Designing a nanobody against an ArsR repressor domain

The starting design is a nanobody of 123 residues, set against the HTH arsR-type domain of the putative arsenical resistance operon repressor ArsR from Halobacterium salinarum.

Target sequence: AGGPALEADVGVLSALANETRYKIIRILHIAGEELCVCEFSPLLDVSDSAISHSLSQLTEAGLVTRRKDGKWRKYQTTMRGDALLVALNGSRR

Starting design: EVQLLESGGGEVQPGGSLRLSCAASGFTISSYYESWYRQAPGKQREWVSVIFPSGSIKYAESVKGRFTISRDNAKNTLYLQMSSLRAEDTAVYYCVRLDLTYGGGYLYLTAYWGQGTLVTVKP

Modelled complex:
């Protein structure tokens, strides 16, 4: 049986099931601070628009928060995002 | 041992050109993320350009159209061709190898920095 909780969990897992999105949230996790799109540019071999899209998908899934600071958009992990990454670390074989 | 040695800095008039070189040893330059960063007096380091193993290239907005990054795999050397130089380009320029590696279930970011080469654009 489905429901809002099942749908929400599938959405979160789907947001993480992509190499670029996964690298992005891992980078934010190690940074421990807010980053803008430009700070990902030298680290990822994808376009800046792909980085921005990935950040939006992670935000929609509740794994990253977005804050506007003047003309910049700043991103950092949510507690949920951090907890899922810690769980992945701990469940690894 | 990983080593990066920058050269080619100097004084230049506004509108002038310089080519920076970075001799790499201890690794194959084409296998890693190779970047240029710069640091002006009293300012934080800022990213300038990167070339990826794929050959894809990115530039900071402030240098697009004026700077060109390249590499010579036979010489294991990274280059930054700078043109239309401005006073605000005055900085120490660093060659940087960035390692974004995934091991043991963790993501690691390691940076190897050269000693830097000074570029001065006279006012």
């Amino acid at each position: 049986a489905g429901g809002p909780a099942l749908e929400a969990d599938v959405g979160v897992l789907s947001a993480l099931a992509n190499e670029t999105r996964y690298k992005i949230i891992r980078i934010l996790h190690i940074a421990g601070e807010e980053l803008c799109v430009c700070e990902f540019s030298p680290l990822l071999d994808v376009s800046d628009s792909a980085i921005s899209h990935s950040l939006s998908q992670l935000t929609e899934a509740g794994l990253v928060t977005r804050r506007k600071d003047g003309k910049w958009r700043k991103y950092q992990t949510t507690m949920r995002g951090d907890a899922l990454l810690v769980a992945l670390n701990g469940s690894r074989r | 041992e990983v080593q990066l040695l920058e050269s080619g800095g100097g004084e230049v008039q506004p509108g002038g050109s310089l080519r920076l070189s970075c001799a790499a040893s201890g690794f194959t330059i084409s296998s890693y993320y190779e970047s240029w960063y710069r640091q002006a007096p009293g300012k934080q380091r800022e990213w300038v350009s990167v070339i990826f193993p794929s050959g894809s290239i990115k530039y900071a907005e402030s240098v697009k159209g004026r700077f060109t990054i390249s590499r010579d795999n036979a010489k294991n050397t990274l280059y930054l061709q700078m043109s239309s130089l401005r006073a605000e380009d005055t900085a120490v320029y660093y060659c940087v190898r960035l390692d974004l590696t995934y091991g043991g279930g963790y993501l690691y970011l390691t940076a190897y920095w050269g000693q830097g080469t000074l570029v001065t654009v006279k006012p």

Residues are numbered sequentially along each chain, without an antibody numbering scheme. All structures and binding effects here are computed estimates that experiments would have to confirm.

The binder sits where a target helix carrying S41, P42 and L43 runs into a loop. Its W47, V50 and F52 gather around target P42, while its Y33 and L98 rest on L43. In the binder's CDR2 loop, S54 and S56 hydrogen-bond to target D45, and K58 bonds to the target's backbone and forms a salt bridge with D48. The long CDR3 loop reaches across to target Y22, R26, I27, I30, N89 and R92. Each variant is built from the working design, meaning the best so far, and is compared with it.

1. Problem: Where does the variant with L to I at position 98 land relative to the starting design? Solution: On par, by prediction. Either side chain at this CDR3 position lies against target L43, so moving the branch point seems to matter little. The starting design remains the working design.

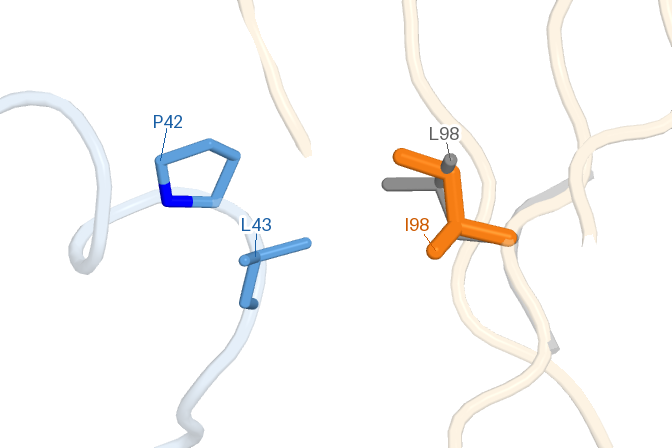
L to I at position 98 beside target P42 and L43, with the old side chain gray, the new one orange and target residues blue. These views use one predicted model apiece and draw its polar contacts as dashes; a bond that most other predictions lack is treated as absent in the text.

2. Problem: Will the target be bound less tightly after E to M at position 34 and Y to F at position 102? Solution: No, more tightly, the models predict. Position 34 in CDR1 has no lasting contact with the target in either form. In CDR3, losing the hydroxyl at 102 removes hydrogen bonds to target Y22 and R92, and the ring leaves Y22 and only grazes R92. These contacts do not explain the gain, and neither mutation can be credited alone. Both enter the working design.

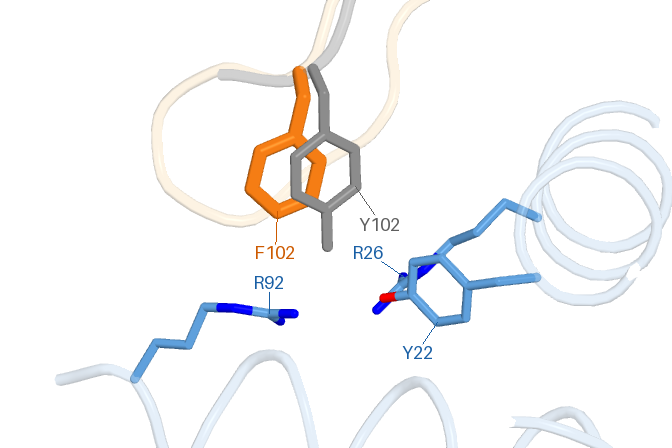
Y to F at position 102, with target Y22, R26 and R92.

3. Problem: How would binding shift if the binder took on F to R at position 52, L to Y at positions 98 and 100, and G to W at position 105? Solution: It would likely weaken greatly. In the working design, F52 covers target P42, L44 and D45, the leucines lie at L43, and the G105 backbone bonds to R92. The variant cannot be placed reliably on the target. Added charge or bulk may be responsible, and all four mutations are dropped.

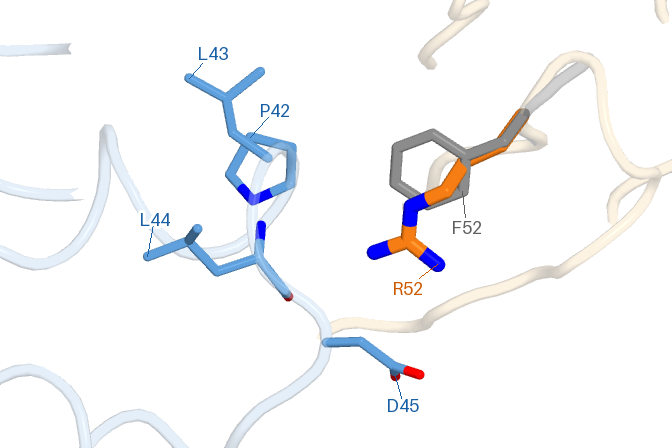
F to R at position 52, with the earlier binder overlaid on the variant's pose near target P42, L43, L44 and D45.

4. Problem: Does combining I to T at position 57, L to I at 98, Y to H at 108 and T to E at 110 improve binding? Solution: No, it is predicted to be roughly neutral. Binder I98 settles on target L43, which L98 now only brushes, and the other mutated positions make no stable contact. Meanwhile, binder S56 loses its bond to D45 and L109 leaves L43, perhaps offsetting any benefit. The working design stands.

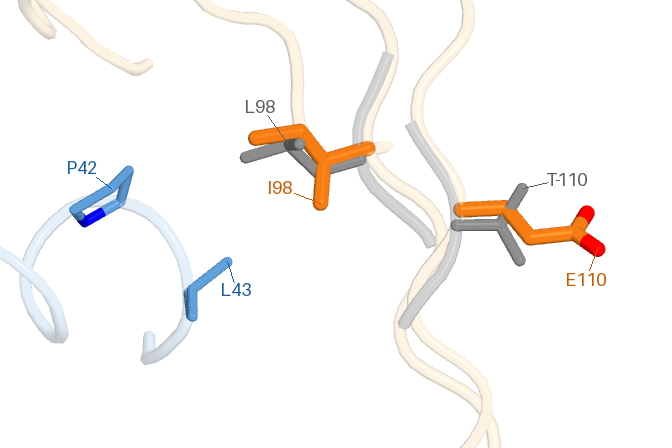
L to I at position 98 and T to E at position 110, with target P42 and L43.

5. Problem: Where does the variant with Y to N at position 33, L to I at 98, G to D at 104 and Y to P at 106 land relative to the working design? Solution: Above it, in the predictions. Where binder Y33 leans on target L43, the smaller N33 hydrogen-bonds to the backbone of P42 and L43, a job well suited to an amide. In CDR3, I98 packs against those same residues, the D104 backbone bonds to target R92, and L100 gains contact with I27. Binder P106 gives up the tyrosine's contact with N89 and skims R26. A closer fit around the helix end may explain the gain, though the credit belongs to the set. All four mutations carry forward.

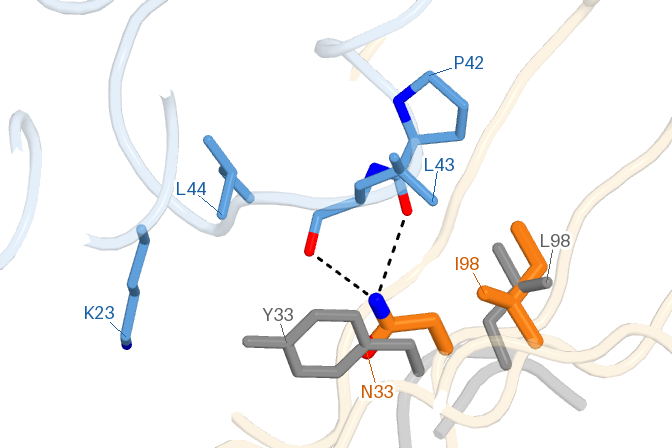
Y to N at position 33 and L to I at position 98, with target K23, P42, L43 and L44.

6. Problem: Will the target be bound less tightly after F to K at position 52 and S to R at position 54? Solution: Yes, far less tightly, by prediction. These mutations remove the ring over target P42, L44 and D45 and a hydroxyl bonded to D45, and no dependable binding arrangement emerges. Positive charges look attractive beside an aspartate, but apparently cannot replace that fit. Neither is kept.

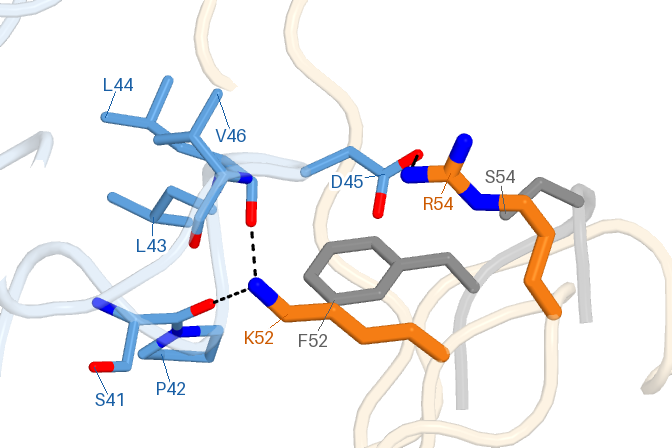
F to K at position 52 and S to R at position 54, with target S41 through V46.

7. Problem: How would binding shift with F to Y at position 102 and D to G at position 104? Solution: It would probably not shift. Binder F102 by now lies against target K23, R26 and I27, whereas Y102 turns to Y22 for packing and a hydrogen bond. G104 loses the backbone bond to target R92, and binder I98, L100 and L107 each shed some packing. The new Y22 contacts may compensate. The working design is unchanged.

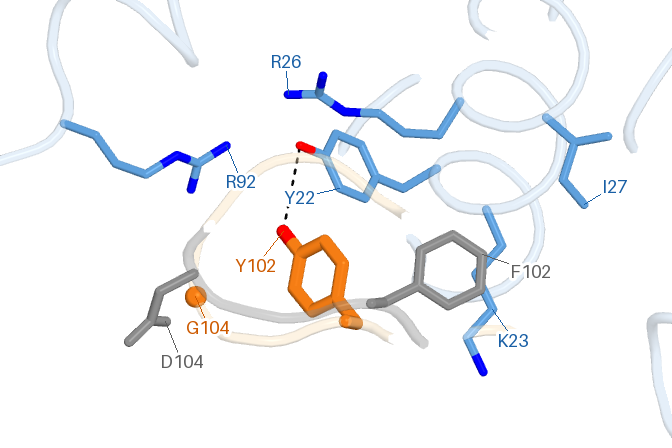
F to Y at position 102 and D to G at position 104, with target Y22, K23, R26, I27 and R92.

8. Problem: Does F to R at position 52, on its own, improve binding? Solution: No, it makes predicted binding far worse. Without the ring against target P42, L44 and D45, the models find no convincing placement. This patch seems to need a flat, uncharged partner, and the mutation could by itself account for variant 3. F52 stays.

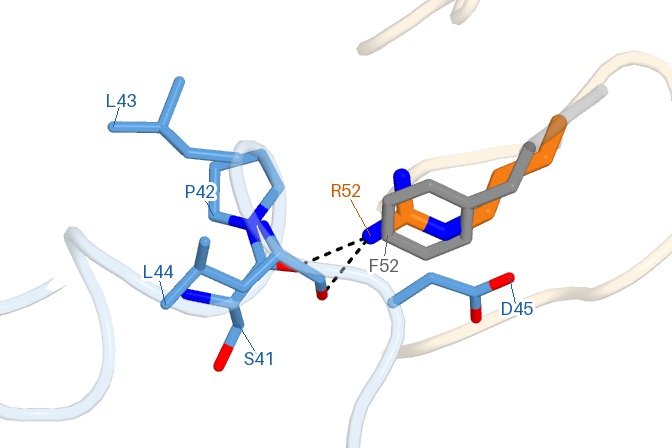
F to R at position 52, with target S41 through D45.

9. Problem: Where does the variant with P to E at position 106 and Y to H at position 108 land? Solution: On par with the working design, as computed. Position 106 trades a faint touch on target R26 for one on N89, and 108 still has no regular contact, which suggests that both are peripheral. Binder F102 picks up target Y22 while L109 loses L43. Neither mutation is retained.

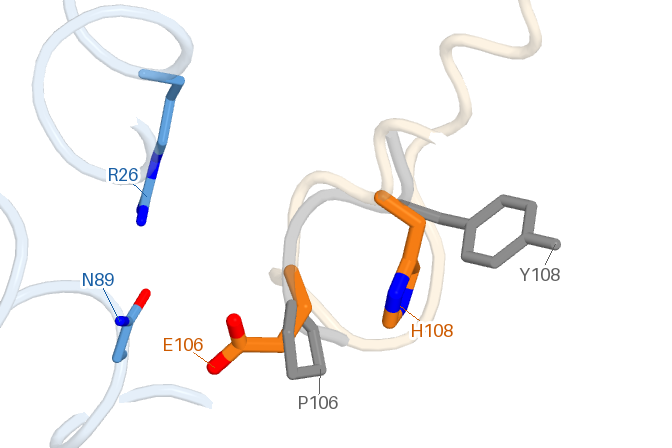
P to E at position 106 and Y to H at position 108, with target R26 and N89.

10. Problem: Will the target be bound less tightly after I to F at position 29? Solution: Yes, slightly less tightly in the models. Neither side chain at this CDR1 position engages the target, yet binder N33 loses its bond to the L43 backbone, and F52 and I98 slip off P42. The larger ring may disturb the binding loops indirectly. I29 stays.

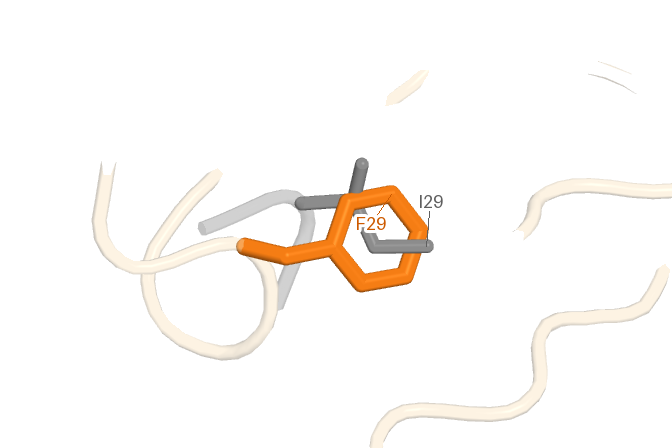
I to F at position 29, with no target residue near enough to draw.

11. Problem: How would binding shift if the binder took on S to Q at position 56? Solution: It would likely weaken a little. The serine hydrogen-bonds to target D45, while glutamine merely rests against it, perhaps being too long to aim its amide there. Binder I98 also loses P42, and L109 loses L43. The working design keeps S56.

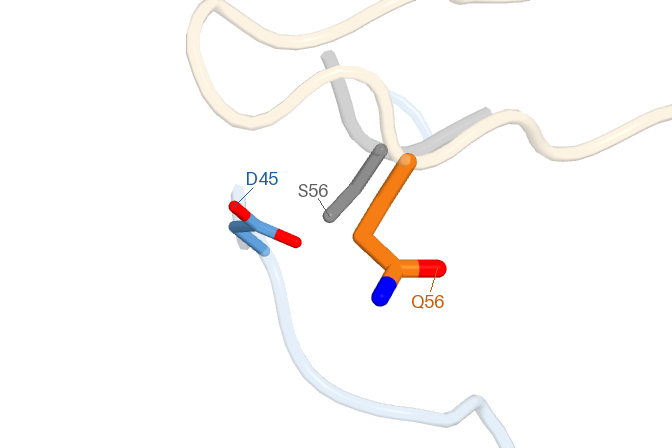
S to Q at position 56, with target D45.

12. Problem: Does F to Y at position 102, on its own, improve binding? Solution: No, it is predicted to make binding worse. The ring keeps target K23 but exchanges R26 and I27 for Y22, without the hydrogen bond seen in variant 7. Binder W47 gains contact with C38, but N33 loses its bond to L43, S56 its bond to D45, and I98 its contact with P42. Since tyrosine is neutral when glycine comes with it at 104, its cost may depend on the loop's flexibility. F102 remains.

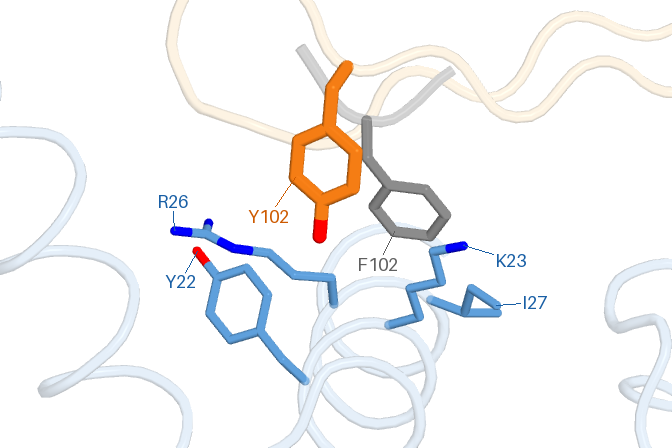
F to Y at position 102, with target Y22, K23, R26 and I27.

13. Problem: Where does the variant with N to S at position 33 and K to R at position 58 land? Solution: Far below the working design, by prediction. Binder K58 bonds to the backbone of target S41, L44 and V46 and pairs with D48, whereas R58 keeps only the V46 bond. S33 loses the asparagine's backbone bonds and just reaches P42. Binder F52 gains L43, but I98 and L100 lose some packing. Arginine may be too broad and serine too short, though their effects cannot be separated. Both are discarded.

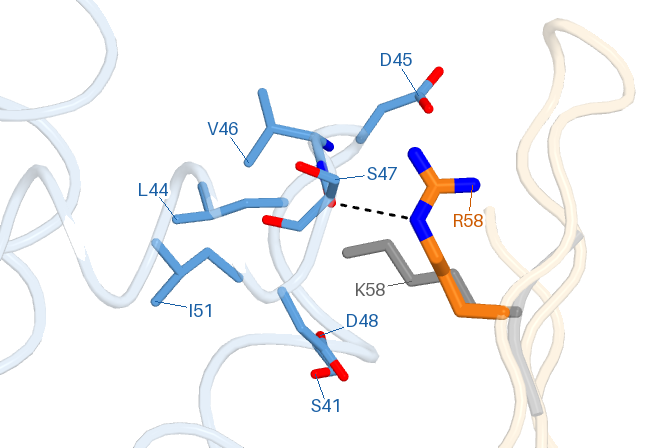
K to R at position 58, with target S41, L44 through D48, and I51.

14. Problem: Will the target be bound less tightly after I to Y at position 98 and D to K at position 104? Solution: No, about equally tightly, the models suggest. Y98 still covers target P42 and L43, so there appears to be room for a ring. K104 lies against target R92 in place of the backbone bond, while binder L100 loses I27 and L109 loses L43. The working design stands.

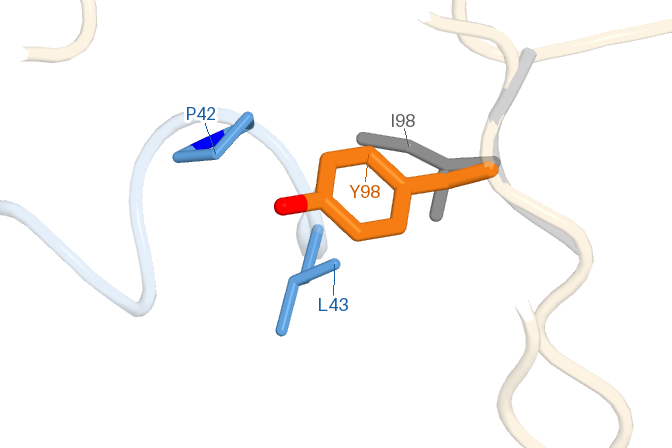
I to Y at position 98, with target P42 and L43.

15. Problem: How would binding shift if the binder took on A to R at position 111? Solution: It would probably strengthen slightly. Alanine at this CDR3 position makes no lasting contact, and the longer arginine just brushes target L43. So light a touch does not clearly explain the gain. R111 joins the working design.

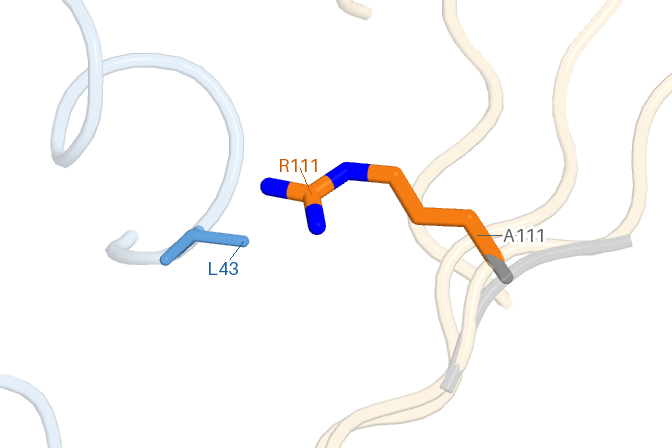
A to R at position 111, with target L43.

16. Problem: Does K to M at position 58, together with I to F at position 98, improve binding? Solution: No, predicted binding becomes far worse. M58 rests on target S47 and D48, but has no charged amine to supply the backbone bonds or the salt bridge. F98 keeps contact with P42 and L43. Elsewhere, binder D104 gains a salt bridge to R93 and F52 reaches L43, while L100 and F102 lose some packing. Because variant 14 tolerates a ring at 98, the missing lysine is the likelier cause. Neither mutation is kept.

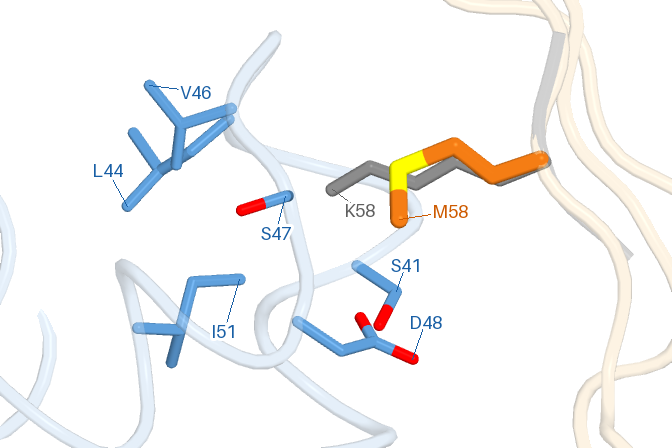
K to M at position 58, with target S41, L44, V46, S47, D48 and I51.

17. Problem: Where does the variant with F to Y at position 52 and I to T at position 57 land? Solution: Below the working design, as computed. Y52 adds hydrogen bonds to the backbone of target S41 and L44 but no longer covers P42, and binder S56 loses its bond to D45. Position 57 has no stable contact either way. The hydroxyl may pull the ring out of place, although T57 could contribute, since the S56 bond also disappears in variant 4. Both mutations are dropped.

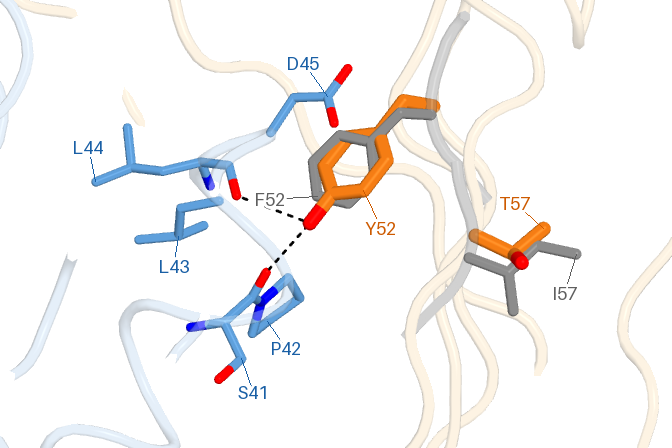
F to Y at position 52 and I to T at position 57, with target S41 through D45.

The best design overall is variant 15, which differs from the start by N33, M34, I98, F102, D104, P106 and R111. It is predicted to bind far better than the starting design, and its interface is modelled with confidence.

Final design: EVQLLESGGGEVQPGGSLRLSCAASGFTISSYNMSWYRQAPGKQREWVSVIFPSGSIKYAESVKGRFTISRDNAKNTLYLQMSSLRAEDTAVYYCVRIDLTFGDGPLYLTRYWGQGTLVTVKP

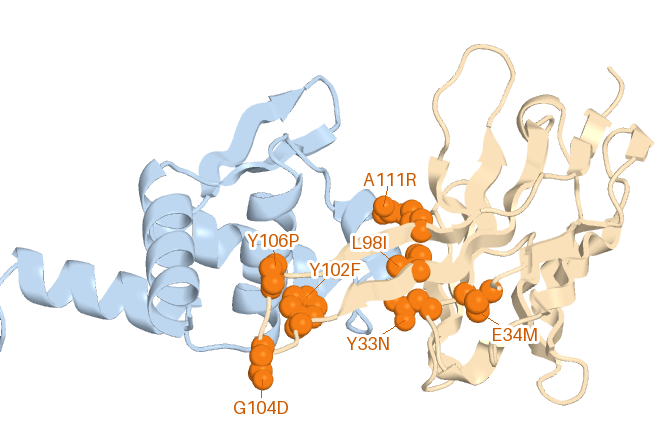
The whole final complex, with the target pale blue, the binder pale orange and side chains that differ from the start as orange spheres.

The predictions favor a binder that grips target S41 through D48 with both packing and well-placed hydrogen bonds. That means phenylalanine at binder position 52, joined by W47 and V50 around target P42, and lysine at 58 to meet the backbone and D48. Small hydroxyl side chains at 54 and 56 suit target D45, and the best designs have asparagine at 33 bonding to the helix end.

In CDR3, the predictions favor hydrophobic side chains at 98, 100, 102, 107 and 109, covering target P42 and L43 and the helix from K23 to I30. Position 98 accepts several shapes, phenylalanine is the safer ring at 102, and arginine at 111 helps slightly. The models argue most strongly against a positive charge at 52 and against the combinations that replace K58. They also disfavor tyrosine at 52 paired with threonine at 57 and, more mildly, glutamine at 56 or phenylalanine at 29.